Student: What is the phenylalanine that sits on a target helix, ringed by binder side chains?

Tutor: It belongs to VapC4, a putative ribonuclease from Candidatus Altarchaeales, possibly just one domain of it. Our binder is a helical minibinder of 88 residues. Every structure and binding effect we discuss is predicted, not measured.

Student: So we have these sequences.

Target: MCCVLCFFTYFIMKKVIIDTNFLLIPEKFHLDIFYEISLLVPGCEFIVMDGTFRELEGIKKDRNAANISLKILEKFKDKYTVYESNKDKNYKTVDEEILDVANDNSFIVCTDDKDLKRKLKEIDVGTITLKHKSRIDFG

Starting binder: SREREMMRELERVIFEALEALKDHLPPSAYRRAMRQAREQREELRSGRRVMEFGAWLMIRLAEEGGPEVRRIIEEYGRRMIEVYEAFQ

A model of the two together, with the target as the first chain:
């Protein structure tokens, strides 16, 4: 038994928050993001913030993109769990909530949003992104 | 700083491991690992993150190689753990 590899496997165990825009990748680029992320972060738990649902529901009559995103969330509902917001917090955006929640060492965030990625780096939170419109990698 | 020193030491062990693995991996696996290591060196900002990347890399390479690759990973991986724990 190689206890070094067992230590490493435990050390990198993470919860992976998927930003809603990242869920559009399978349709746009024909990539299985759940498979690809699992290669990067073996054994991870996939998470979508419940605030994402509330934001999309609030604008779905005004924005076709919100309806598409909700359909994607329903299509993949058995691939992720929903992170329930702390009711004592008053976040203005889902990005603000992600930054607060992910500010511990147990999370990685999948996002193509350059501003969110920069802010996550400032607090030393790992990110996964789409690179070169063709592959998913740490980033 | 102490953080930068830990990062340098971990990076040194990771690249030494890759050099030791070079002749025991398929060339494409070696080139991919080296590319990823160079890219992450430019992006990572803490020893914890360097250690996470190194651990991920060693797990992946152990899946691609045989007994000699695993032996090398055990040797250099133990050194990585020693460095990381010394800075805690």
């Amino acid at each position: 038994m190689c206890c070094v590899l067992c230590f490493f496997t435990y050390f990198i165990m993470k919860k992976v928050i998927i930003d809603t825009n990242f869920l559009l990748i399978p349709e746009k680029f024909h990539l299985d993001i759940f498979y690809e992320i699992s290669l990067l972060v073996p054994g991870c738990e996939f998470i979508v913030m419940d605030g994402t649902f509330r934001e999309l529901e609030g604008i779905k009559k005004d924005r076709n993109a919100a309806n598409i995103s909700l359909k994607i969330l329903e299509k993949f509902k058995d691939k992720y769990t929903v992170y329930e917001s702390n009711k004592d917090k008053n976040y203005k955006t889902v990005d603000e909530e992600i930054l607060d929640v992910a500010n511990d060492n147990s999370f990685i965030v999948c996002t193509d949003d350059k501003d969110l990625k920069r802010k996550l780096k400032e607090i030393d939170v790992g990110t996964i992104t789409l690179k070169h419109k063709s592959r998913i990698d740490f980033g | 700083s102490r953080e930068r020193e830990m990062m340098r030491e971990l990076e040194r062990v990771i690249f030494e491991a890759l050099e030791a693995l070079k002749d025991h991996l398929p060339p494409s696996a070696y080139r991919r690992a080296m590319r990823q290591a160079r890219e992450q060196r430019e992006e990572l900002r803490s020893g914890r993150r360097v250690m996470e990347f190194g651990a991920w890399l060693m797990i992946r390479l152990a899946e691609e190689g045989g007994p000699e690759v695993r032996r090398i990973i055990e040797e250099y991986g133990r050194r990585m753990i020693e460095v990381y724990e010394a800075f805690q």

Tutor: Yes, and that residue is the target's Phe8. With Phe11 and Ile12, it forms a hydrophobic patch covered by the binder's third and fourth helices. Each mutant is built on the incumbent, the best design so far, and compared with it.

Student: What do Glu52Lys, Ile81Leu and Tyr84Asn do?

Tutor: They are predicted to weaken binding greatly, leaving no reliable pose. Glu52 forms a salt bridge with target Lys14, which lysine would repel. Ile81 covers target Val4, Phe7 and Phe8, and Tyr84 covers Phe11, so packing may suffer too.

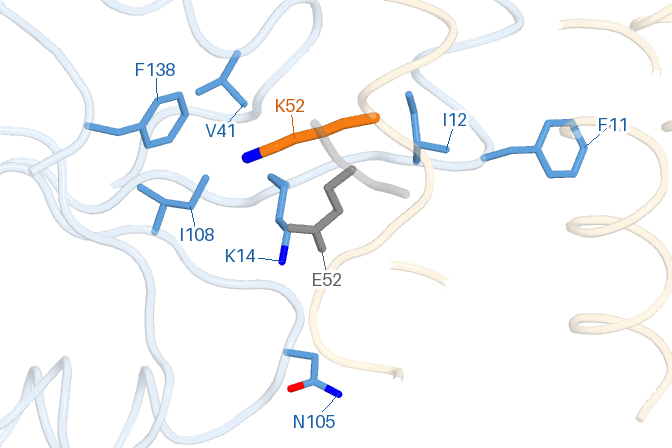
Glu52Lys near target Phe11 and Lys14, with the old side chain gray, the new one orange and target residues blue. The close-ups each come from a single predicted structure, whose polar contacts are dashed; the text goes by what most predictions agree on, which may be fewer bonds.

Student: And Arg45Lys, Met58Arg and Ala62Glu?

Tutor: A large predicted loss, with the binder's placement uncertain. Arg45 only grazes the target, but Met58 rests on its Phe8 and Ala62 on its Leu5. Charges probably suit that greasy surface poorly.

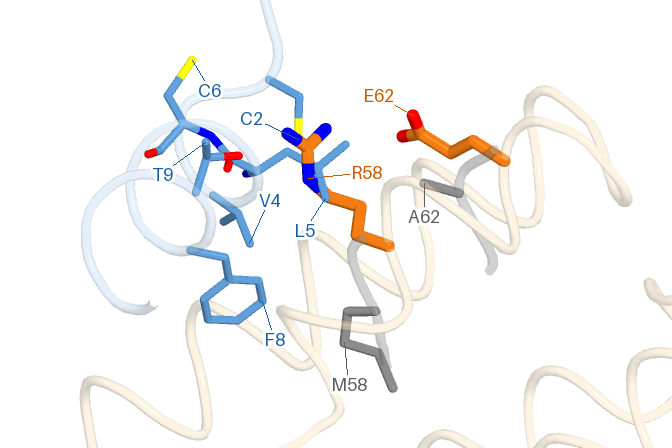
Met58Arg and Ala62Glu overlaid on the earlier pose, near target Leu5 and Phe8.

Student: What about Met51Phe, Trp56Met and Met58Phe, on the third helix?

Tutor: This mutant is predicted to bind more tightly and becomes the incumbent. Phe51 keeps target Phe8 and Phe11 and adds Phe7, while Phe58 stays on Phe8. Met56 gives up tryptophan's hydrogen bonds to the backbone of target Leu39 and Leu40, but keeps Ile12 and Phe138 and reaches Val41 and Pro42. Aromatic packing and a flexible methionine may fit better, though their shares cannot be separated.

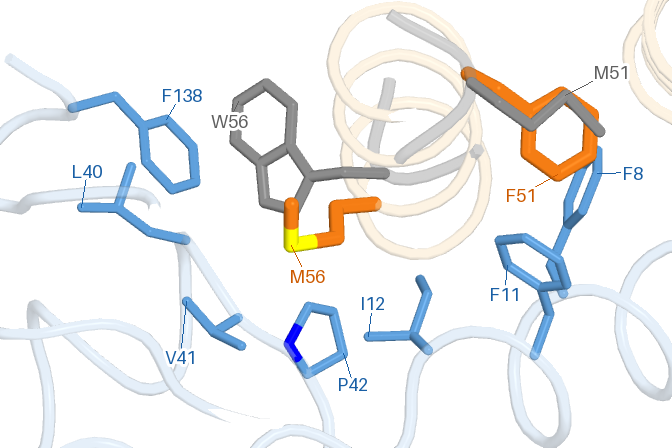
Trp56Met and Met51Phe among target Phe8, Phe11, Ile12, Pro42 and Phe138.

Student: How do Ser46Thr, Ala55Ser and Arg78Gln fare?

Tutor: They are expected to hurt badly, and no dependable complex emerges. In the incumbent, Ser46 hydrogen-bonds to target Asp124, Ala55 nestles against Phe8 and Ile12, and Arg78 lies on Val4. Any of these could be disturbed.

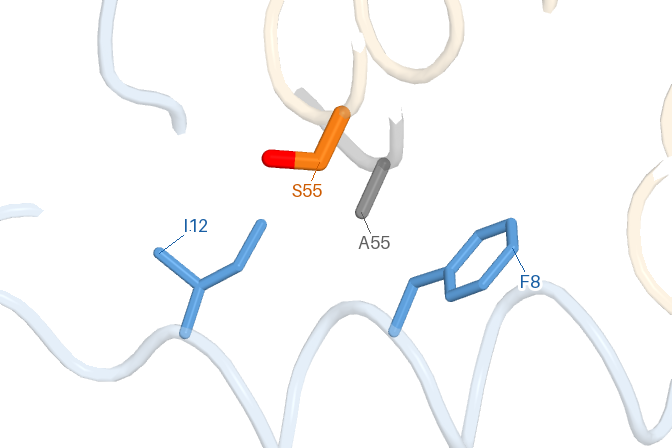
Ala55Ser overlaid on the earlier pose, beside target Phe8 and Ile12.

Student: And Ala55Ser alone?

Tutor: It is a far poorer predicted binder, again without a settled pose. One added hydroxyl suffices, probably because it is costly to bury against target Phe8 and Ile12 without a hydrogen-bond partner.

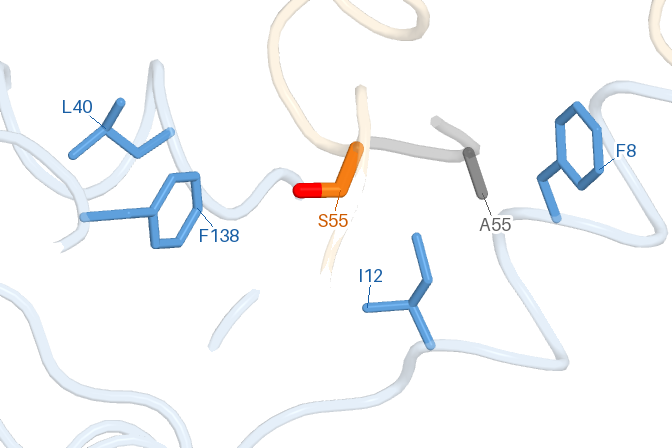
Ala55Ser on the earlier pose, with target Phe8, Ile12, Leu40 and Phe138.

Student: What does Gln36Lys do on the second helix?

Tutor: It is predicted to weaken binding sharply. Gln36 just brushes target Leu40 and Asp137, whereas lysine forms a salt bridge with Asp137. However, binder Gln40 leaves target Phe138, and binder Ile59 leaves Pro42. The lost packing may outweigh the new charge pair.

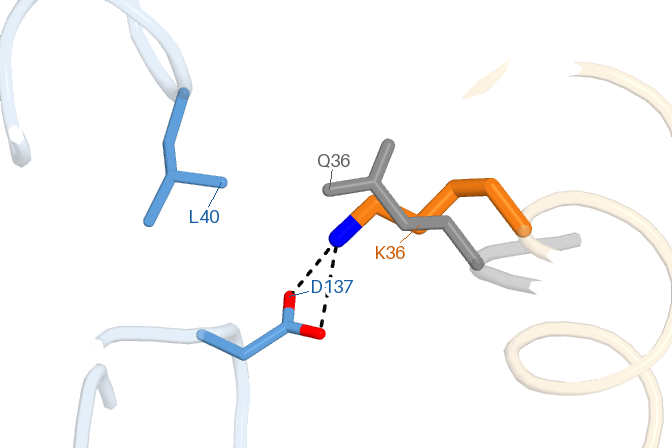
Gln36Lys beside target Leu40 and Asp137.

Student: Suppose we take Gln36Glu, Gln40Arg and Met56Ile?

Tutor: That brings a large predicted loss. Neither Glu36 nor Arg40 holds a steady contact, and the shorter, branched Ile56 keeps only target Ile12, losing Val41, Pro42 and Phe138. Binder Glu39 also loses its salt bridge with target Lys131, so this flank seems to loosen.

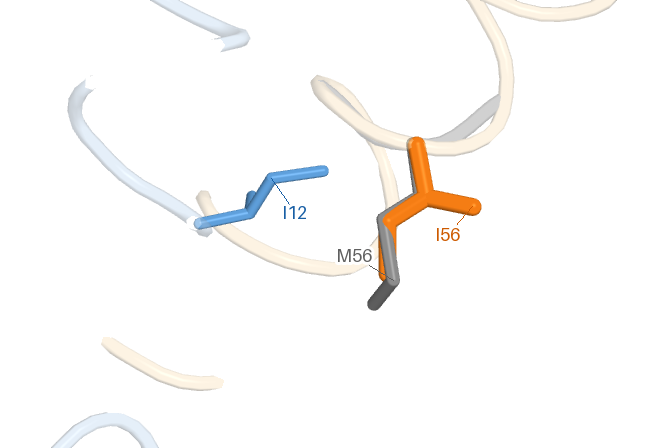
Met56Ile beside target Ile12, with the old binder overlaid on the new pose.

Student: How about Gln40Met, Arg49Tyr and Glu52Phe?

Tutor: The mutant is predicted to bind much more weakly, in a shifted pose. The new rings both find target Pro42, but the salt bridges from Arg49 to target Asp124 and Glu52 to Lys14 vanish, and position 40 leaves Phe138. Extra hydrophobic surface apparently cannot replace those anchors.

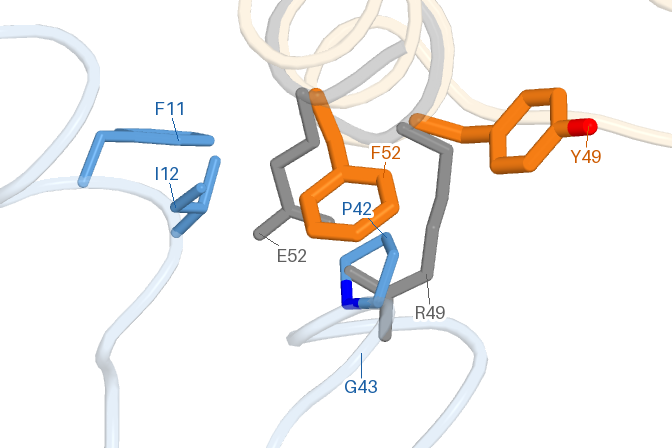
Glu52Phe and Arg49Tyr near target Ile12, Pro42 and Gly43, with the old binder overlaid.

Student: What of Arg48Gln, Ala55Ser and Phe58Ser?

Tutor: They are expected to hurt severely, with no trustworthy pose. Ala55Ser could explain that alone. Shortening Arg48 and Phe58 may also uncover target Phe11 and Phe8, respectively.

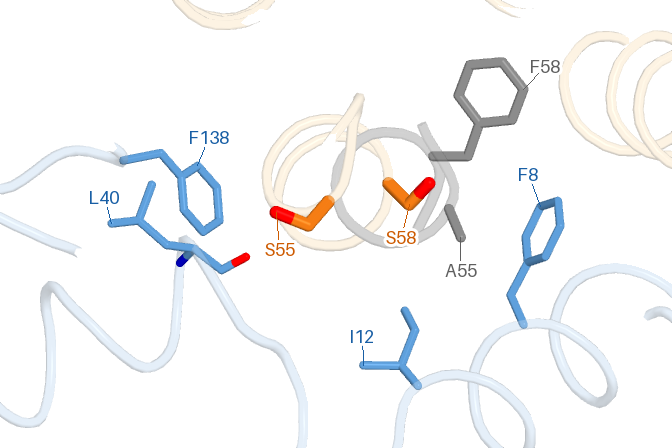
Ala55Ser and Phe58Ser on the earlier pose, near target Phe8 and Ile12.

Student: And Glu39Lys, Ser46Gly and Glu74Lys?

Tutor: Binding is predicted to weaken greatly, and the pose becomes uncertain. Glu39 pairs with target Lys131 and Arg135, both of which would repel lysine. Glycine cannot make the side-chain hydrogen bond to target Asp124, and Glu74's contact with Cys2 may change too.

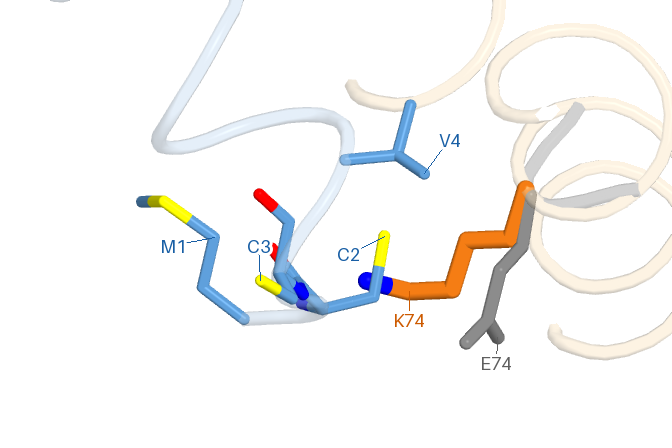
Glu74Lys on the earlier pose, near target Cys2 and Val4.

Student: What does Met80Leu do on the fourth helix?

Tutor: It gives a predicted gain and is the new incumbent. Both side chains lie against target Phe8, while binder Glu74 moves from target Cys2 to Val4. Leucine is less flexible and may pack at lower cost, but the contacts alone do not explain the gain.

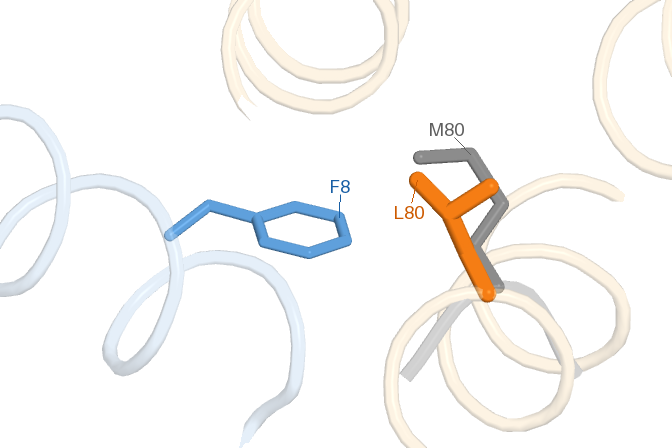
Met80Leu against target Phe8.

Student: How do Glu42Arg, Ala55Ser and Arg78Gln compare?

Tutor: They make a much poorer predicted binder, with no clear placement. Glu42 has no lasting contact and Arg78 now only skims target Val4, so suspicion falls on the serine facing Phe8 and Ile12.

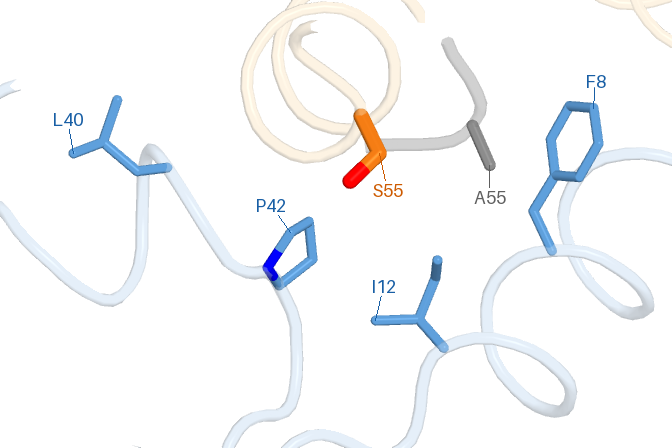
Ala55Ser on the earlier pose, with target Phe8, Ile12 and Pro42.

Student: And Ser46Thr by itself?

Tutor: It is expected to hurt. Threonine keeps the hydrogen bond to target Asp124, and binder Arg49 even gains a salt bridge there. The contacts offer no explanation, though the extra methyl might sit awkwardly in this binder loop.

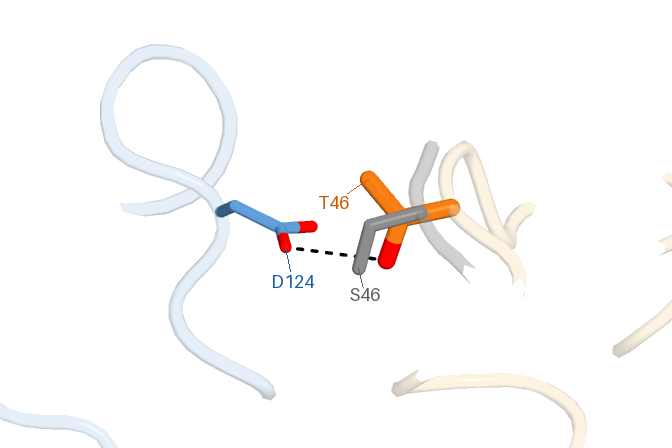
Ser46Thr beside target Asp124.

Student: What happens with Arg49Lys, Phe51Tyr and Phe58Tyr?

Tutor: The predicted loss is large, and no convincing pose remains. Arg49 hydrogen-bonds to target Asn105 and the backbone of Asp124, a span lysine may not manage. Both tyrosines would also bring hydroxyls to the hydrophobic patch around target Phe8.

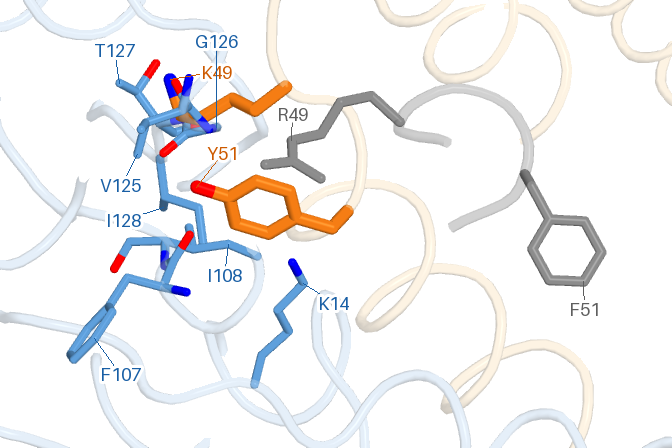
Phe51Tyr and Arg49Lys on the earlier pose, with target Lys14, Phe107 and Ile108.

Student: What about Lys22Arg, Arg78Gln and Tyr84Trp?

Tutor: Together they are predicted to strengthen binding, and all three pass into the incumbent. Position 22 makes no steady contact either way, and position 78 still grazes target Val4. Trp84 takes tyrosine's place on target Phe11. Its broader ring is a plausible cause, but is not tested alone.

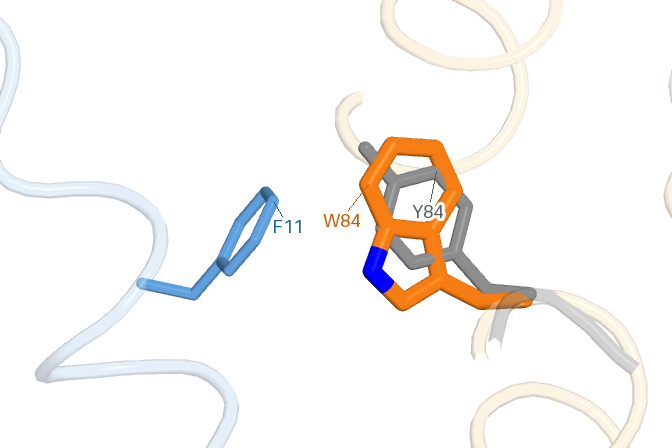
Tyr84Trp against target Phe11.

Student: And Arg35Gln, Glu52Ser and Ile59Val?

Tutor: This mutant is predicted to bind far more weakly, with its position unresolved. Arg35 lies against target Arg135, so glutamine might ease repulsion. But serine cannot reproduce Glu52's salt bridge to target Lys14, and valine offers less than Ile59 to Phe8 and Pro42.

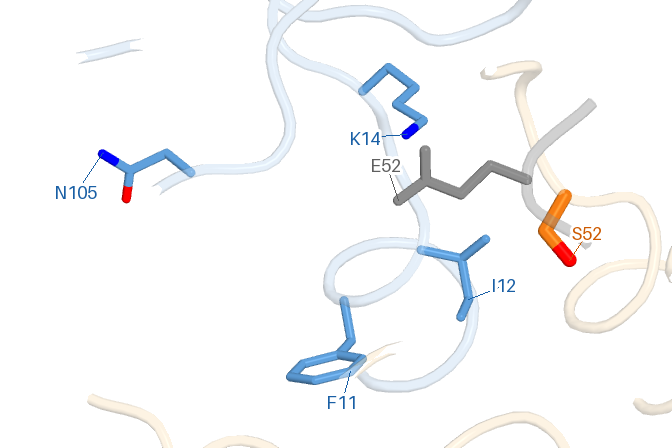
Glu52Ser near target Phe11, Ile12 and Lys14.

Student: How do Glu43Asp, Glu52Ala and Ala55Glu turn out?

Tutor: They are expected to hurt greatly, leaving no credible pose. Aspartate may fall short of target Lys121, Glu43's salt-bridge partner. Alanine cannot pair with target Lys14, and Glu55 would push a charge against Phe8 and Ile12.

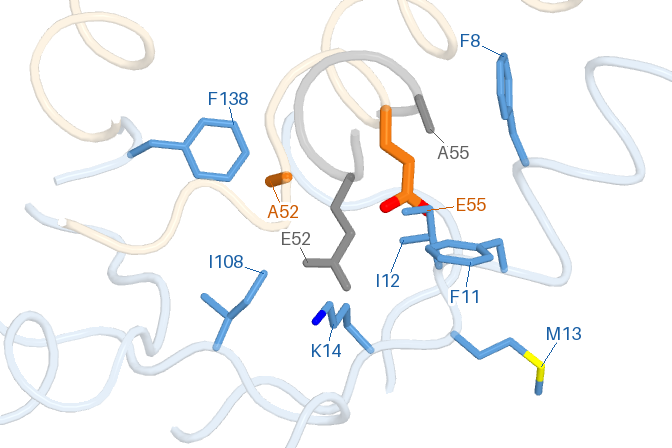
Glu52Ala and Ala55Glu on the earlier pose, near target Phe8, Ile12 and Lys14.

Student: What does Ala55Pro do?

Tutor: It causes a large predicted loss, without a reliable complex. Proline is nonpolar, but lacks the backbone hydrogen a helix needs and probably distorts the third helix where it meets target Phe8 and Ile12.

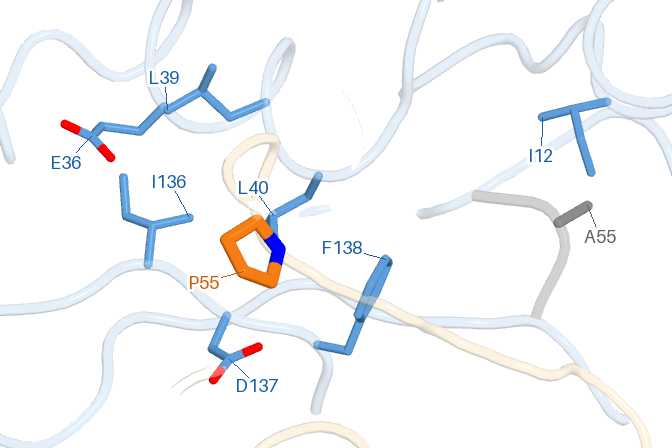
Ala55Pro on the earlier pose, near target Ile12, Leu40 and Phe138.

Student: And Gln40Leu?

Tutor: It is predicted to weaken binding substantially. Leucine still touches target Phe138 but loses glutamine's hydrogen bond to the backbone of Gly139. Binder Phe53 also leaves Phe138, and Arg49 loses its bond to target Asn105. Glutamine's amide may help hold this edge in place.

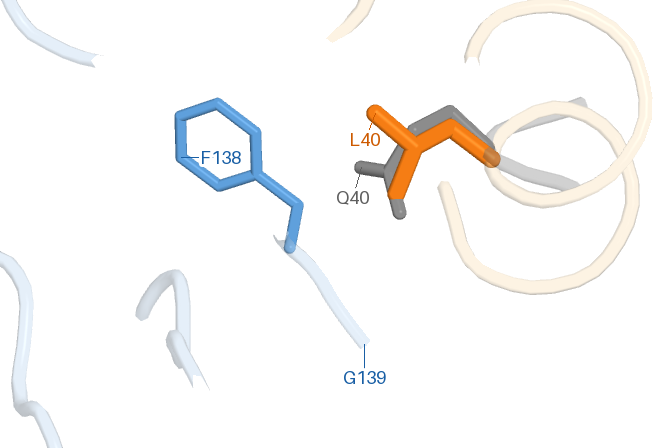
Gln40Leu beside target Phe138 and Gly139.

Student: Which design is best overall?

Tutor: The one carrying Lys22Arg, Met51Phe, Trp56Met, Met58Phe, Arg78Gln, Met80Leu and Tyr84Trp. It is a far better predicted binder than the start, with a confidently modelled interface.

Its sequence is: SREREMMRELERVIFEALEALRDHLPPSAYRRAMRQAREQREELRSGRRVFEFGAMLFIRLAEEGGPEVRRIIEEYGQRLIEVWEAFQ

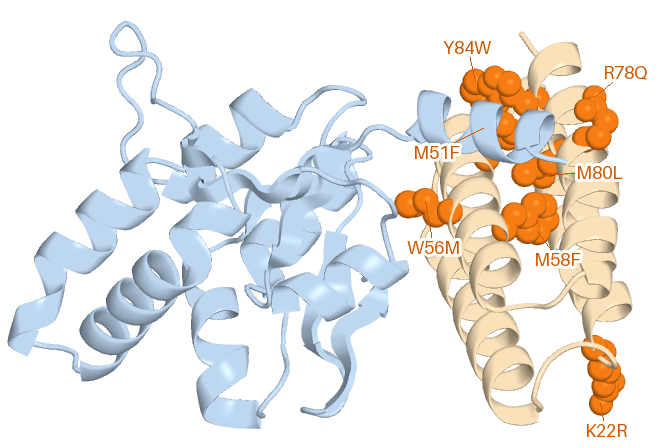
The whole final complex, with the target pale blue, the binder pale orange and the changed side chains as orange spheres.

Student: So what does this target want from a binder?

Tutor: The predictions favor close hydrophobic cover over its Phe7, Phe8, Phe11 and Ile12. On the binder, that means aromatic Phe51, Phe58 and Trp84, aliphatic Ile59, Leu80 and Ile81, a small Ala55, and a flexible Met56 reaching toward target Pro42 and Phe138.

Around that core, they favor matched polar partners: binder Glu52, Glu39 and Glu43 for target Lys14, Lys131 and Lys121, Ser46 and Arg49 near target Asp124, and glutamines at 36 and 40 for target Asp137 and Gly139. They disfavor polar groups in the core, proline at 55, reversed charges at the salt bridges, and trading the rim's hydrogen bonds for hydrophobic bulk. The evidence is firmest at positions 36, 40, 46, 55 and 80, where single mutations isolate the effect.